The target was UPF0231 protein VV2750 from Vibrio vulnificus: MDYEFKKNILDGHYYCHCSMDHEIVGRWVQEEIGKESTKIAQVLALIVAARSNPTEELCLNGTEISLMICGDEVTVQDNALLHSYELEAESEFELYDCESVACCGLEDFEQLIQQWQLFVRR

The starting antibody Fv, with heavy (HC) and light (LC) chains each numbered sequentially, was: VH: QVQLVQSGAEVKKPGSSVKVSCKASGYNFNLFRISWVRQAPGQGLEWMGRILPLLGTTNYAQKFQGRVTITADKSTSTAYMELSSLRSEDTAVYYCARPPVPAWGPRVFLYWGQGTTVTVSS VL: QSVLTQPPSASGTPGQRVTISCSGSSSNIGSYSVNWYQQLPGTAPKLLIYDNKRPRRGVPDRFSGSKSGTSASLAISGLQSEDEADYYCAAWDYSLSGWVFGGGIKLTVL

Structure prediction before any mutation:
């Protein structure tokens, strides 16, 4: 998973762009976590808990995008998908793409969060 | 349309191994965990384990730990379940199954393969 | 031995209401939603009820689910001959870190 961080000096916003297949991870970082040190600390604590409890599904509810960690598996998913099976969409390829769901390994995810923390300090 | 199509019936001798395939179509194979569930004649369902194809990570039921190996081939969208050291009590129908969403949804199996009968006899 | 306990069989006549039980523990039904599967002979299980009481799309209103403590029930009102099937309860179990199922109950429509 490759990523790039930017600060827009005109609006003061911090942006996280993840590579193809992980676009929603970047959206989640910038929109659900942002520069809030308390939220970053909460995510890092969840990573520690996941290592201590590798068979548990640990979740962090966001307003629009949510995180699940189970063992070494990290999933970032748009909350709108919680009802997708009730709609019986014509093609699941349109529903489940890199803009609505992504998965990565826990080690890569931790590195992303730690690098984001360093980037937004200041 | 989501489909899970399994390999054909097998007759095996005790002590041998069996490898059952589950070819997926109609969705993004890499993003959804696939589980294997078996059913012995006249008995209930028994969860064996699962794989997340994108990461290749697995979780096995304790009963099958050490005898079951679940793999996935992302290039063919096919999951495999291999059960070793077969015994007569391993005679069962083996199903692959998929949840409705990658994460955060109801913990259910919405899509099932047609089943693969494995008979273990001397 | 099934982790979740169901009676092995039940029966009813057309038009009757039958209730199918499922008993678990604090590590499964006491902590997680109960789901129900219907299995017709020679076919794969089909999801019937999820999240304790929510029917899958296309399931008739005469099927209903409920949960109390570590026990769950599936009720079928207005019983019909096509309801003759095996029924399984299922839940996640945190102590086993996996899915657990009932042993199944064979419903006969007389």
């Amino acid at each position: 998973m490759d990523y790039e961080f930017k600060k827009n000096i005109l609006d003061g916003h911090y942006y996280c762009h993840c590579s193809m297949d992980h676009e929603i991870v970047g959206r989640w970082v910038q929109e659900e976590i942002g520069k809030e040190s308390t939220k970053i600390a909460q995510v890092l604590a969840l990573i520690v808990a996941a290592r201590s409890n590798p068979t548990e599904e640990l979740c962090l509810n966001g307003t629009e995008i949510s995180l699940m960690i189970c063992g070494d598996e990290v999933t970032v998913q748009d909350n709108a998908l919680l009802h997708s099976y009730e709609l019986e969409a014509e093609s699941e390829f349109e529903l489940y793409d890199c803009e609505s769901v992504a998965c990565c390994g826990l080690e890569d995810f931790e590195q992303l969060i730690q690098q984001w923390q360093l980037f937004v300090r200041r | 349309q989501v489909q899970l199509v399994q390999s054909g019936a097998e007759v095996k001798k005790p002590g041998s191994s069996v490898k059952v395939s589950c070819k997926a179509s109609g969705y993004n194979f890499n993003l959804f965990r696939i589980s294997w569930v078996r059913q012995a004649p006249g008995q209930g369902l028994e969860w064996m384990g699962r794989i997340l194809p994108l990461l290749g990570t697995t979780n096995y039921a304790q009963k099958f730990q050490g005898r079951v190996t679940i793999t996935a081939d992302k290039s063919t969208s096919t999951a495999y379940m291999e059960l070793s050291s077969l015994r007569s009590e391993d005679t069962a129908v083996y199903y692959c199954a998929r949840p409705p969403v990658p994460a955060w949804g109801p913990r259910v199996f919405l899509y099932w393969g047609q089943g693969t009968t494995v008979t273990v006899s001397s | 031995q099934s982790v979740l306990t169901q009676p092995p069989s039940a029966s009813g006549t057309p038009g009757q209401r039958v209730t199918i039980s499922c008993s678990g523990s604090s590590s499964n039904i006491g902590s997680y939603s109960v789901n129900w599967y219907q299995q017709l002979p020679g076919t794969a299980p089909k999801l019937l009820i999820y999240d304790n009481k929510r029917p899958r799309r296309g399931v008739p209103d005469r099927f209903s689910g409920s949960k109390s403590g570590t026990s769950a029930s599936l009720a079928i009102s207005g019983l019909q001959s096509e309801d003759e099937a095996d029924y399984y309860c299922a839940a996640w179990d945190y102590s086993l870190s996996g899915w657990v199922f009932g042993g199944g109950i064979k419903l006969t429509v007389l």

All effects on binding were estimated from modeled structures, and neither the structures nor the effects were tested experimentally.

The first step combined HC L31N in CDR-H1 with HC L54A in CDR-H2. Carrying both, the binder was predicted to bind better than the starting design. HC Leu31 had only grazed target Tyr96, Val101 and Cys103, whereas asparagine settled against the latter two, both strand residues. HC Ala54 gave up most of the leucine's contact with target Cys103. The closer fit of asparagine may have outweighed that loss, but neither replacement was tested alone. This variant became the working design.

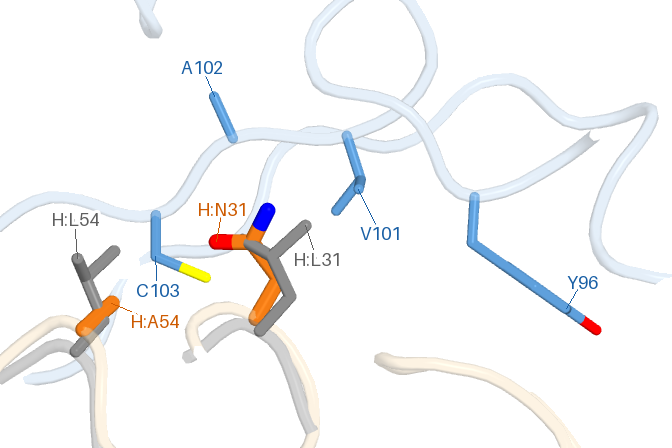
HC L31N and L54A near target Tyr96, Val101 and Cys103, with old side chains gray, new ones orange and target residues blue. Only one of the repeated predictions is pictured each time, with dashes for its possible hydrogen bonds; the description keeps to bonds found in a majority of the models.

Next came HC L52N in CDR-H2 with HC W104A in CDR-H3, a change computed to reduce affinity sharply. HC Leu52 had rested against target Glu73 and Cys103, and HC Trp104 against target Cys59, Ser66, Leu67, Met68 and Leu82. The variant could not be placed reliably on the target and was discarded. Stripping nonpolar surface from two loops at once was a plausible cause.

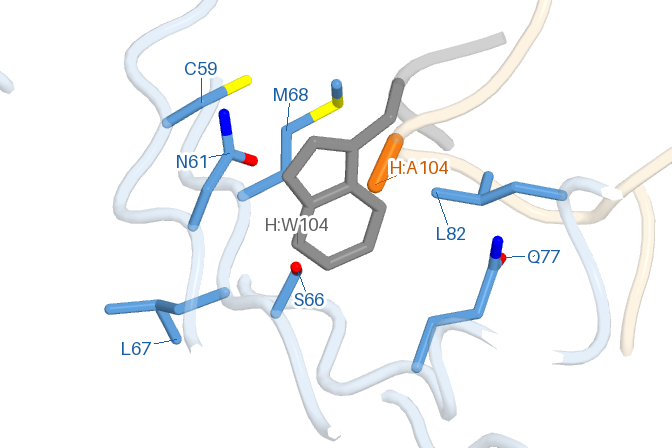
HC W104A with target Cys59, Ser66, Leu67, Met68 and Leu82.

With HC P106Y in CDR-H3 and the framework replacement LC Y50H, the binder was expected to bind about as tightly as the working design. Both original residues had leaned on target Tyr85. In a shifted pose, HC Tyr106 also reached target Leu81 and Leu82, hydrogen-bonding to the former's backbone, while LC His50 hydrogen-bonded to target Tyr85 and touched Leu87. Losses elsewhere, including the contact of HC Ala103 with target Met68, may have offset these gains. Neither replacement was kept.

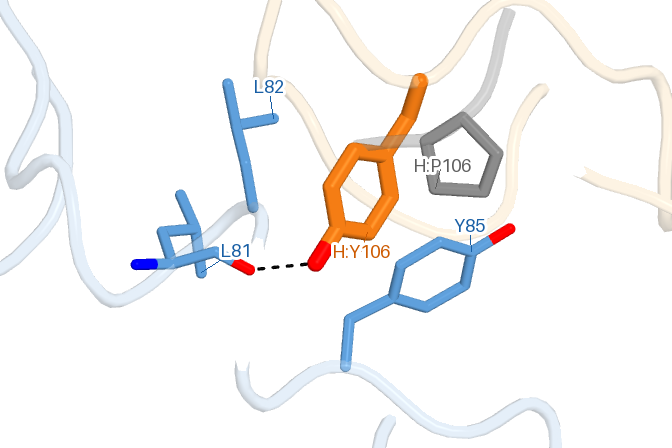
HC P106Y beside target Leu81, Leu82 and Tyr85, with the old binder laid onto the new pose.

Set against the working design, the CDR-H2 variant HC R50V was predicted to bind far more weakly. The arginine had formed a salt bridge with target Glu57, which a short, uncharged valine could not reproduce. No dependable model of the complex emerged, but the result suggested that positive charge mattered here, and the arginine stayed.

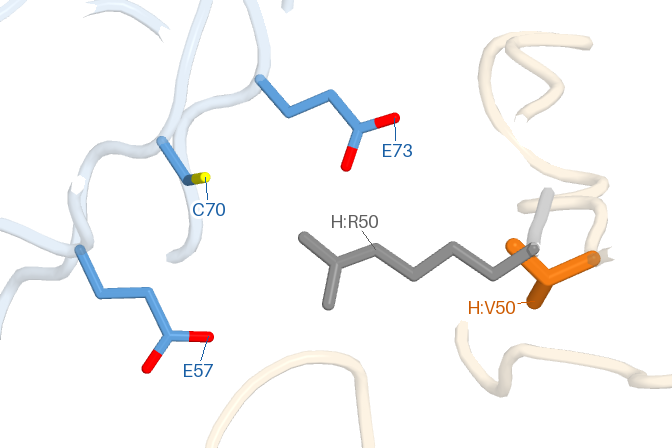
HC R50V with target Glu57, Cys70 and Glu73.

When HC W104Y was made, the modeled binder bound about equally well. Tyrosine kept the tryptophan's contacts with target Ser66 and Leu82, and traded those with Cys59, Leu67 and Met68 for hydrogen bonds to target Gln77, Asn79 and the backbone of Asp78. A smaller aromatic ring with a polar hydroxyl thus seemed an adequate substitute, but it offered no advantage and was not adopted.

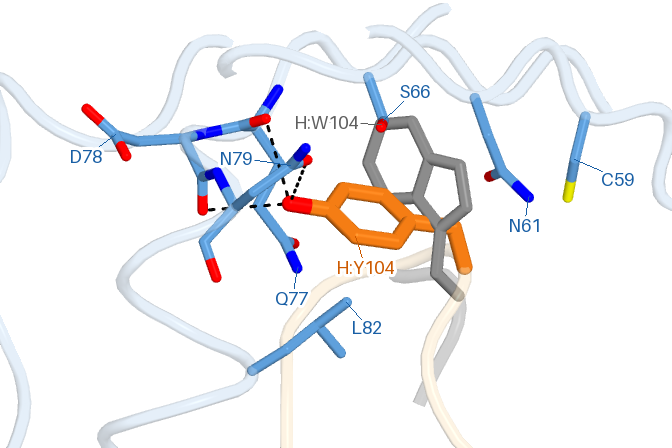
HC W104Y among target Ser66, Gln77, Asp78, Asn79 and Leu82.

The CDR-H3 pair HC A103P and G105S was one to drop, with much worse predicted binding. HC Ala103 had fitted against target Met68 and Thr75 while its backbone hydrogen-bonded to target Gln77, and HC Gly105 had just brushed target Leu82. The variant had no well-defined position on the target. Both replacements restrict the backbone and might have distorted the loop, although this step could not separate their effects.

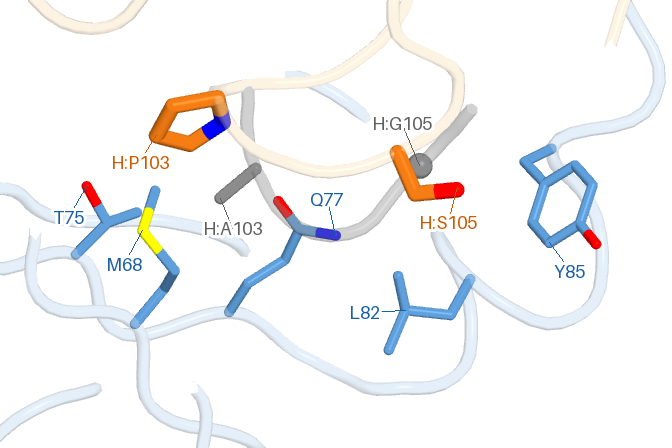
HC A103P and G105S near target Met68, Thr75, Gln77 and Leu82.

Carrying HC R107A in CDR-H3 and LC R57G in CDR-L2, the binder was severely impaired in computed binding. HC Arg107 had made a salt bridge with target Glu57, and LC Arg57 had lain along target Leu87 and Glu88. The new arrangement was too uncertain to interpret. Removing another partner of target Glu57 recalled HC R50V, but the light-chain glycine could also have contributed. Both arginines were retained.

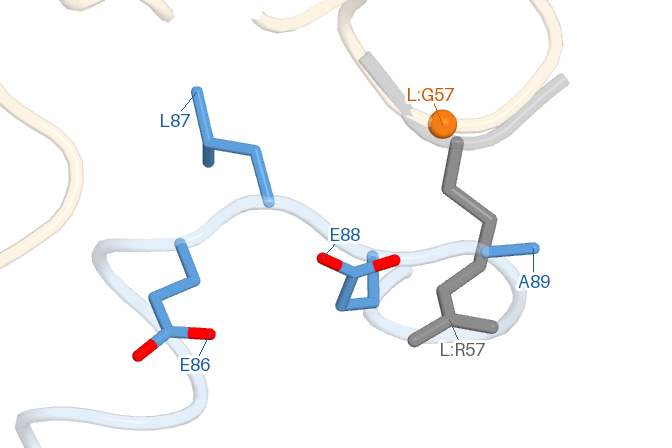
LC R57G alongside target Glu86, Leu87, Glu88 and Ala89.

In the modeled complex, HC P106M was a roughly affinity-neutral change. The longer, flexible methionine preserved the proline's contact with target Tyr85 and extended to Leu82. The pose also shifted, separating HC Asn31 from target Val101 and HC Pro102 from target Gln77 while creating contacts elsewhere. As in the earlier tyrosine variant, greater reach brought no evident net benefit, and proline remained.

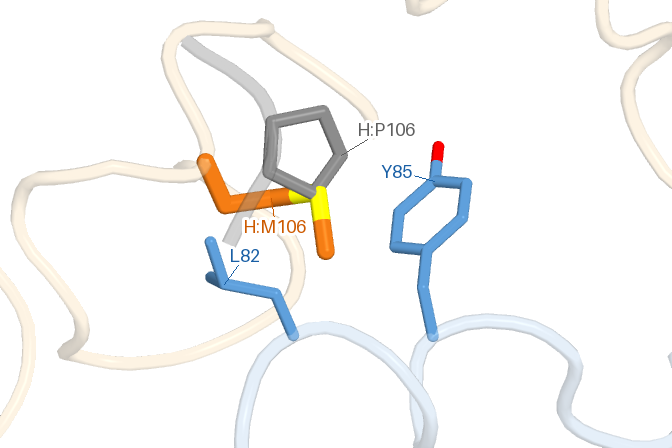
HC P106M beside target Leu82 and Tyr85, with the old binder superimposed on the new pose.

With HC R33Q in CDR-H1, the binder was expected to bind less tightly. The arginine had formed a salt bridge with Glu73 on a target strand, whereas glutamine found no lasting partner and the binder shifted. A neutral polar group apparently could not stand in for the charge, and the replacement was rejected.

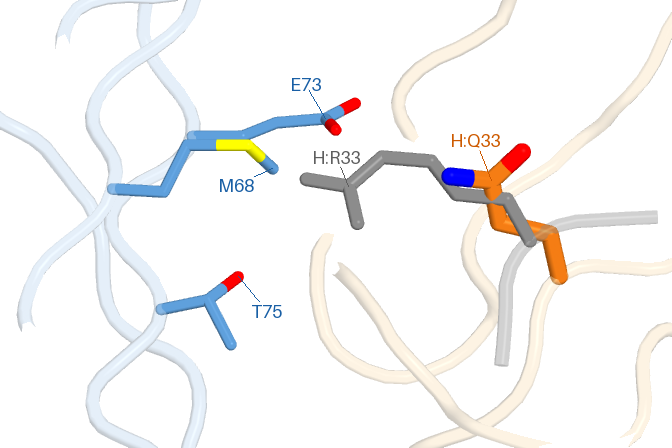
HC R33Q with target Met68, Glu73 and Thr75.

The CDR-L2 variant LC R54I and the working design were predicted to bind about the same. Isoleucine lost the arginine's salt bridge to target Glu86 and made no persistent contact of its own. Either this ion pair was worth less than that of HC Arg33, or new heavy-chain contacts with target Glu94 and Glu57 compensated. The working design was left as it was.

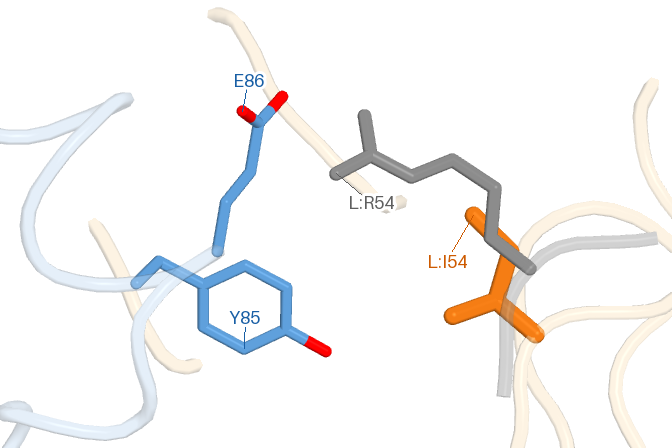
LC R54I near target Tyr85 and Glu86.

When HC A103P was made alone, the binder was computed to bind far worse, and again no trustworthy complex was obtained. Proline lacks a backbone amide hydrogen and constrains the chain, so it probably disrupted the alanine's hydrogen bond to target Gln77 or its close fit against Met68 and Thr75. This replacement was enough to account for the earlier paired result, leaving the effect of HC G105S unknown. Alanine was kept.

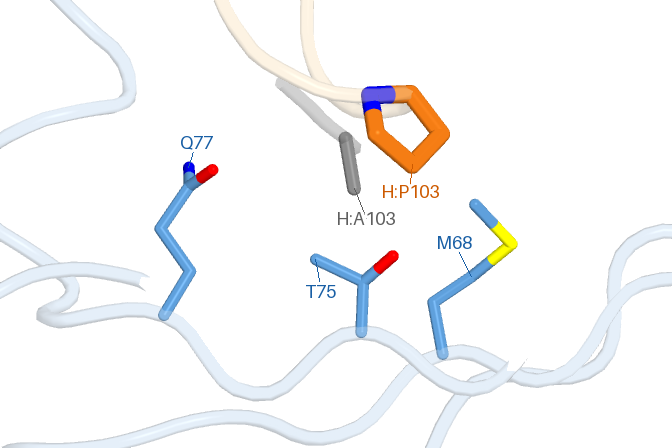
HC A103P with target Met68, Thr75 and Gln77.

The LC R57I variant brought neither clear gain nor clear loss in predicted binding. Isoleucine lay against target Glu86, in place of the arginine's contacts with target Leu87 and Glu88. Positive charge therefore seemed dispensable here, which hinted that HC R107A had been the costlier half of the earlier pair, although isoleucine and glycine are very different substitutes. The replacement was not carried forward.

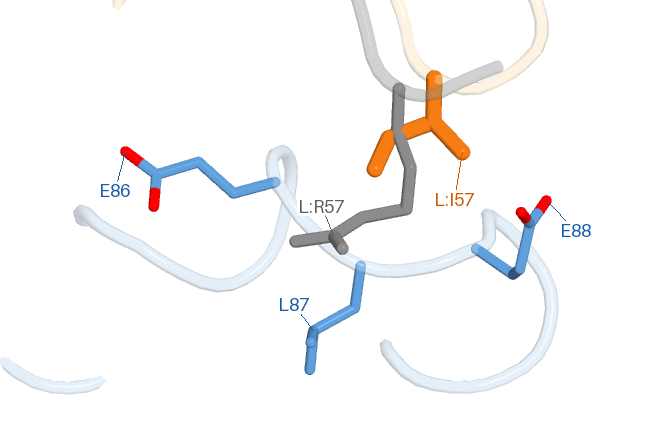
LC R57I beside target Glu86, Leu87 and Glu88.

Carrying HC N28H in CDR-H1, the binder was essentially unchanged in computed binding. Histidine maintained the asparagine's contact with target Tyr96 and added Cys98, while other contacts came and went across the interface. The ring appeared to be accommodated without adding much, so the working design kept asparagine.

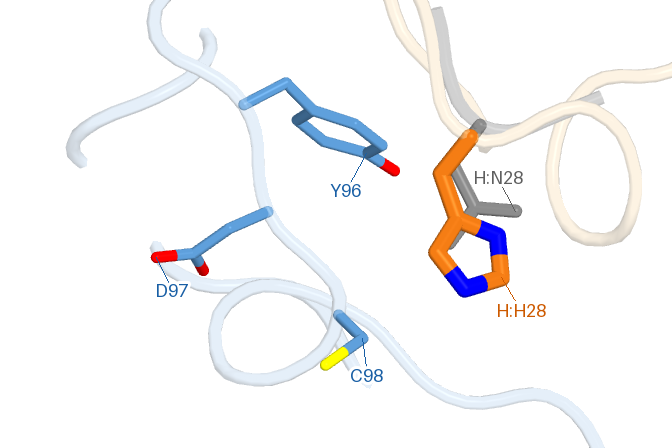
HC N28H near target Tyr96, Asp97 and Cys98.

In the modeled complex, HC G105N was an affinity-enhancing change. Where glycine had scarcely reached target Leu82, asparagine lay against target Glu57 and made a backbone hydrogen bond to it. Its neighbor HC Trp104 left target Cys59 and Ser66 for Glu57 and Cys70, gaining its own backbone hydrogen bond to that glutamate. The benefit therefore seemed to come from a reseating of the loop tip as well as from the added side chain. HC Asn105 entered the working design.

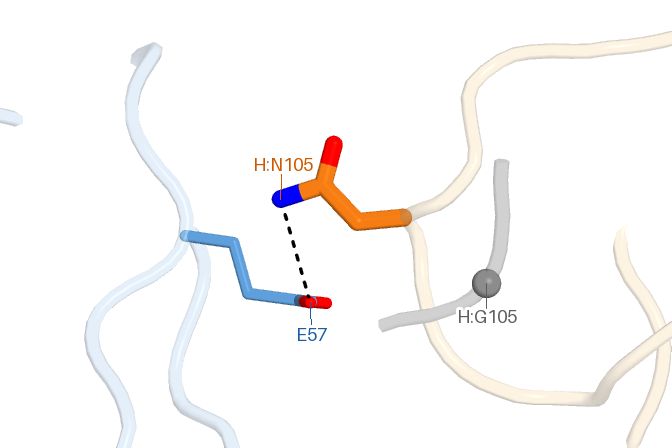
HC G105N beside target Glu57, with the old binder laid onto the new pose.

With HC Y111V in CDR-H3 and LC R54N, the binder was expected to bind less tightly than the updated working design. HC Tyr111 had hydrogen-bonded to the backbone of target Ala89, which valine, shorter and lacking a hydroxyl, only skimmed. LC Arg54 had by then been in marginal contact with target Glu86, and asparagine found no regular partner. The lost hydrogen bond was the likelier cause, though it was not isolated, and HC Asn31 also parted from target Val101 and Cys103. The pair was set aside.

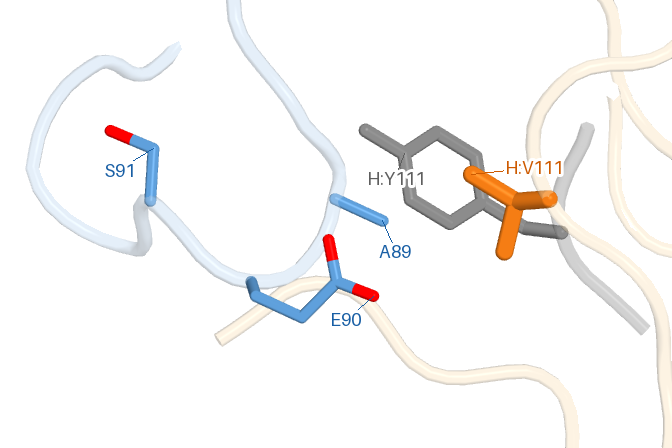
HC Y111V with target Ala89, Glu90 and Ser91.

Compared with the working design, the CDR-H3 variant combining HC V101L and W104F was predicted to bind more tightly. HC Val101 had touched only target Tyr85, whereas the longer leucine also covered Leu81 and Leu82 on the same helical patch. HC Phe104 preserved the tryptophan's contacts with target Glu57 and Cys70, including the backbone hydrogen bond. Fuller burial of the nonpolar patch was a reasonable explanation, although the smaller ring may also have helped. Both replacements were kept.

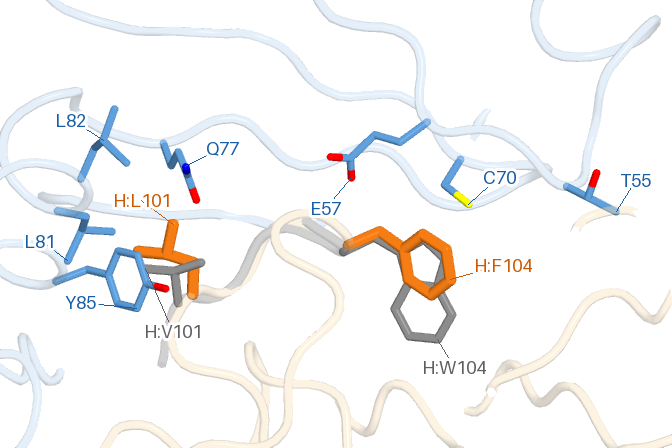
HC V101L and W104F among target Glu57, Cys70, Leu81, Leu82 and Tyr85.

The best design overall carried HC L31N, L54A, V101L, W104F and G105N, with the light chain unchanged: VH: QVQLVQSGAEVKKPGSSVKVSCKASGYNFNNFRISWVRQAPGQGLEWMGRILPALGTTNYAQKFQGRVTITADKSTSTAYMELSSLRSEDTAVYYCARPPLPAFNPRVFLYWGQGTTVTVSS VL: QSVLTQPPSASGTPGQRVTISCSGSSSNIGSYSVNWYQQLPGTAPKLLIYDNKRPRRGVPDRFSGSKSGTSASLAISGLQSEDEADYYCAAWDYSLSGWVFGGGIKLTVL

It was predicted to bind far better than the starting design, and its interface was modeled with moderate confidence.

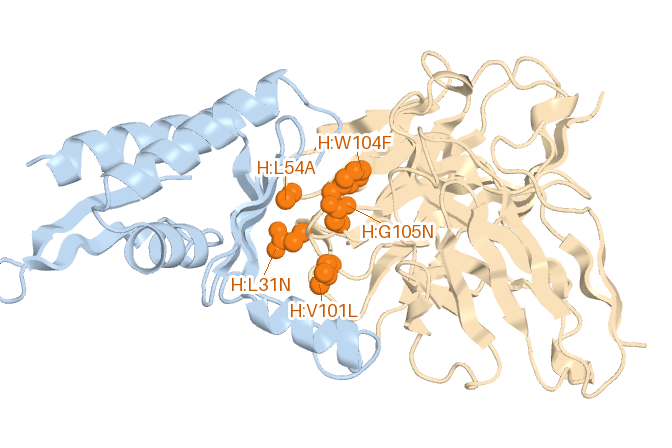
The whole final complex, with the target pale blue, the binder pale orange and side chains differing from the start as orange spheres.

The predictions favored a binder that met this target's acidic residues with heavy-chain arginines. In the final model, HC Arg33 and Arg50 paired with target Glu73, and HC Arg107 with target Glu56. Nearby, HC Asn31, Leu52 and Leu55 covered the target strand bearing Val101, Cys103 and Cys104. In CDR-H3, the favored combination was leucine at HC 101 against target Leu81, Leu82 and Tyr85, a small alanine at HC 103 with its backbone free to bond to target Gln77, and an aromatic residue at HC 104 followed by asparagine at HC 105, both engaging target Glu57.

The predictions disfavored neutralizing HC Arg33 or Arg50 and placing proline at HC 103. Paired replacements also argued, less directly, against removing the bulk of HC Leu52 and the HC 104 ring, the charge of HC Arg107 or the hydrogen-bonding side chain of HC Tyr111. Larger residues at HC 28 and 106, and isoleucine at LC 54 or 57, were tolerated but offered no predicted advantage.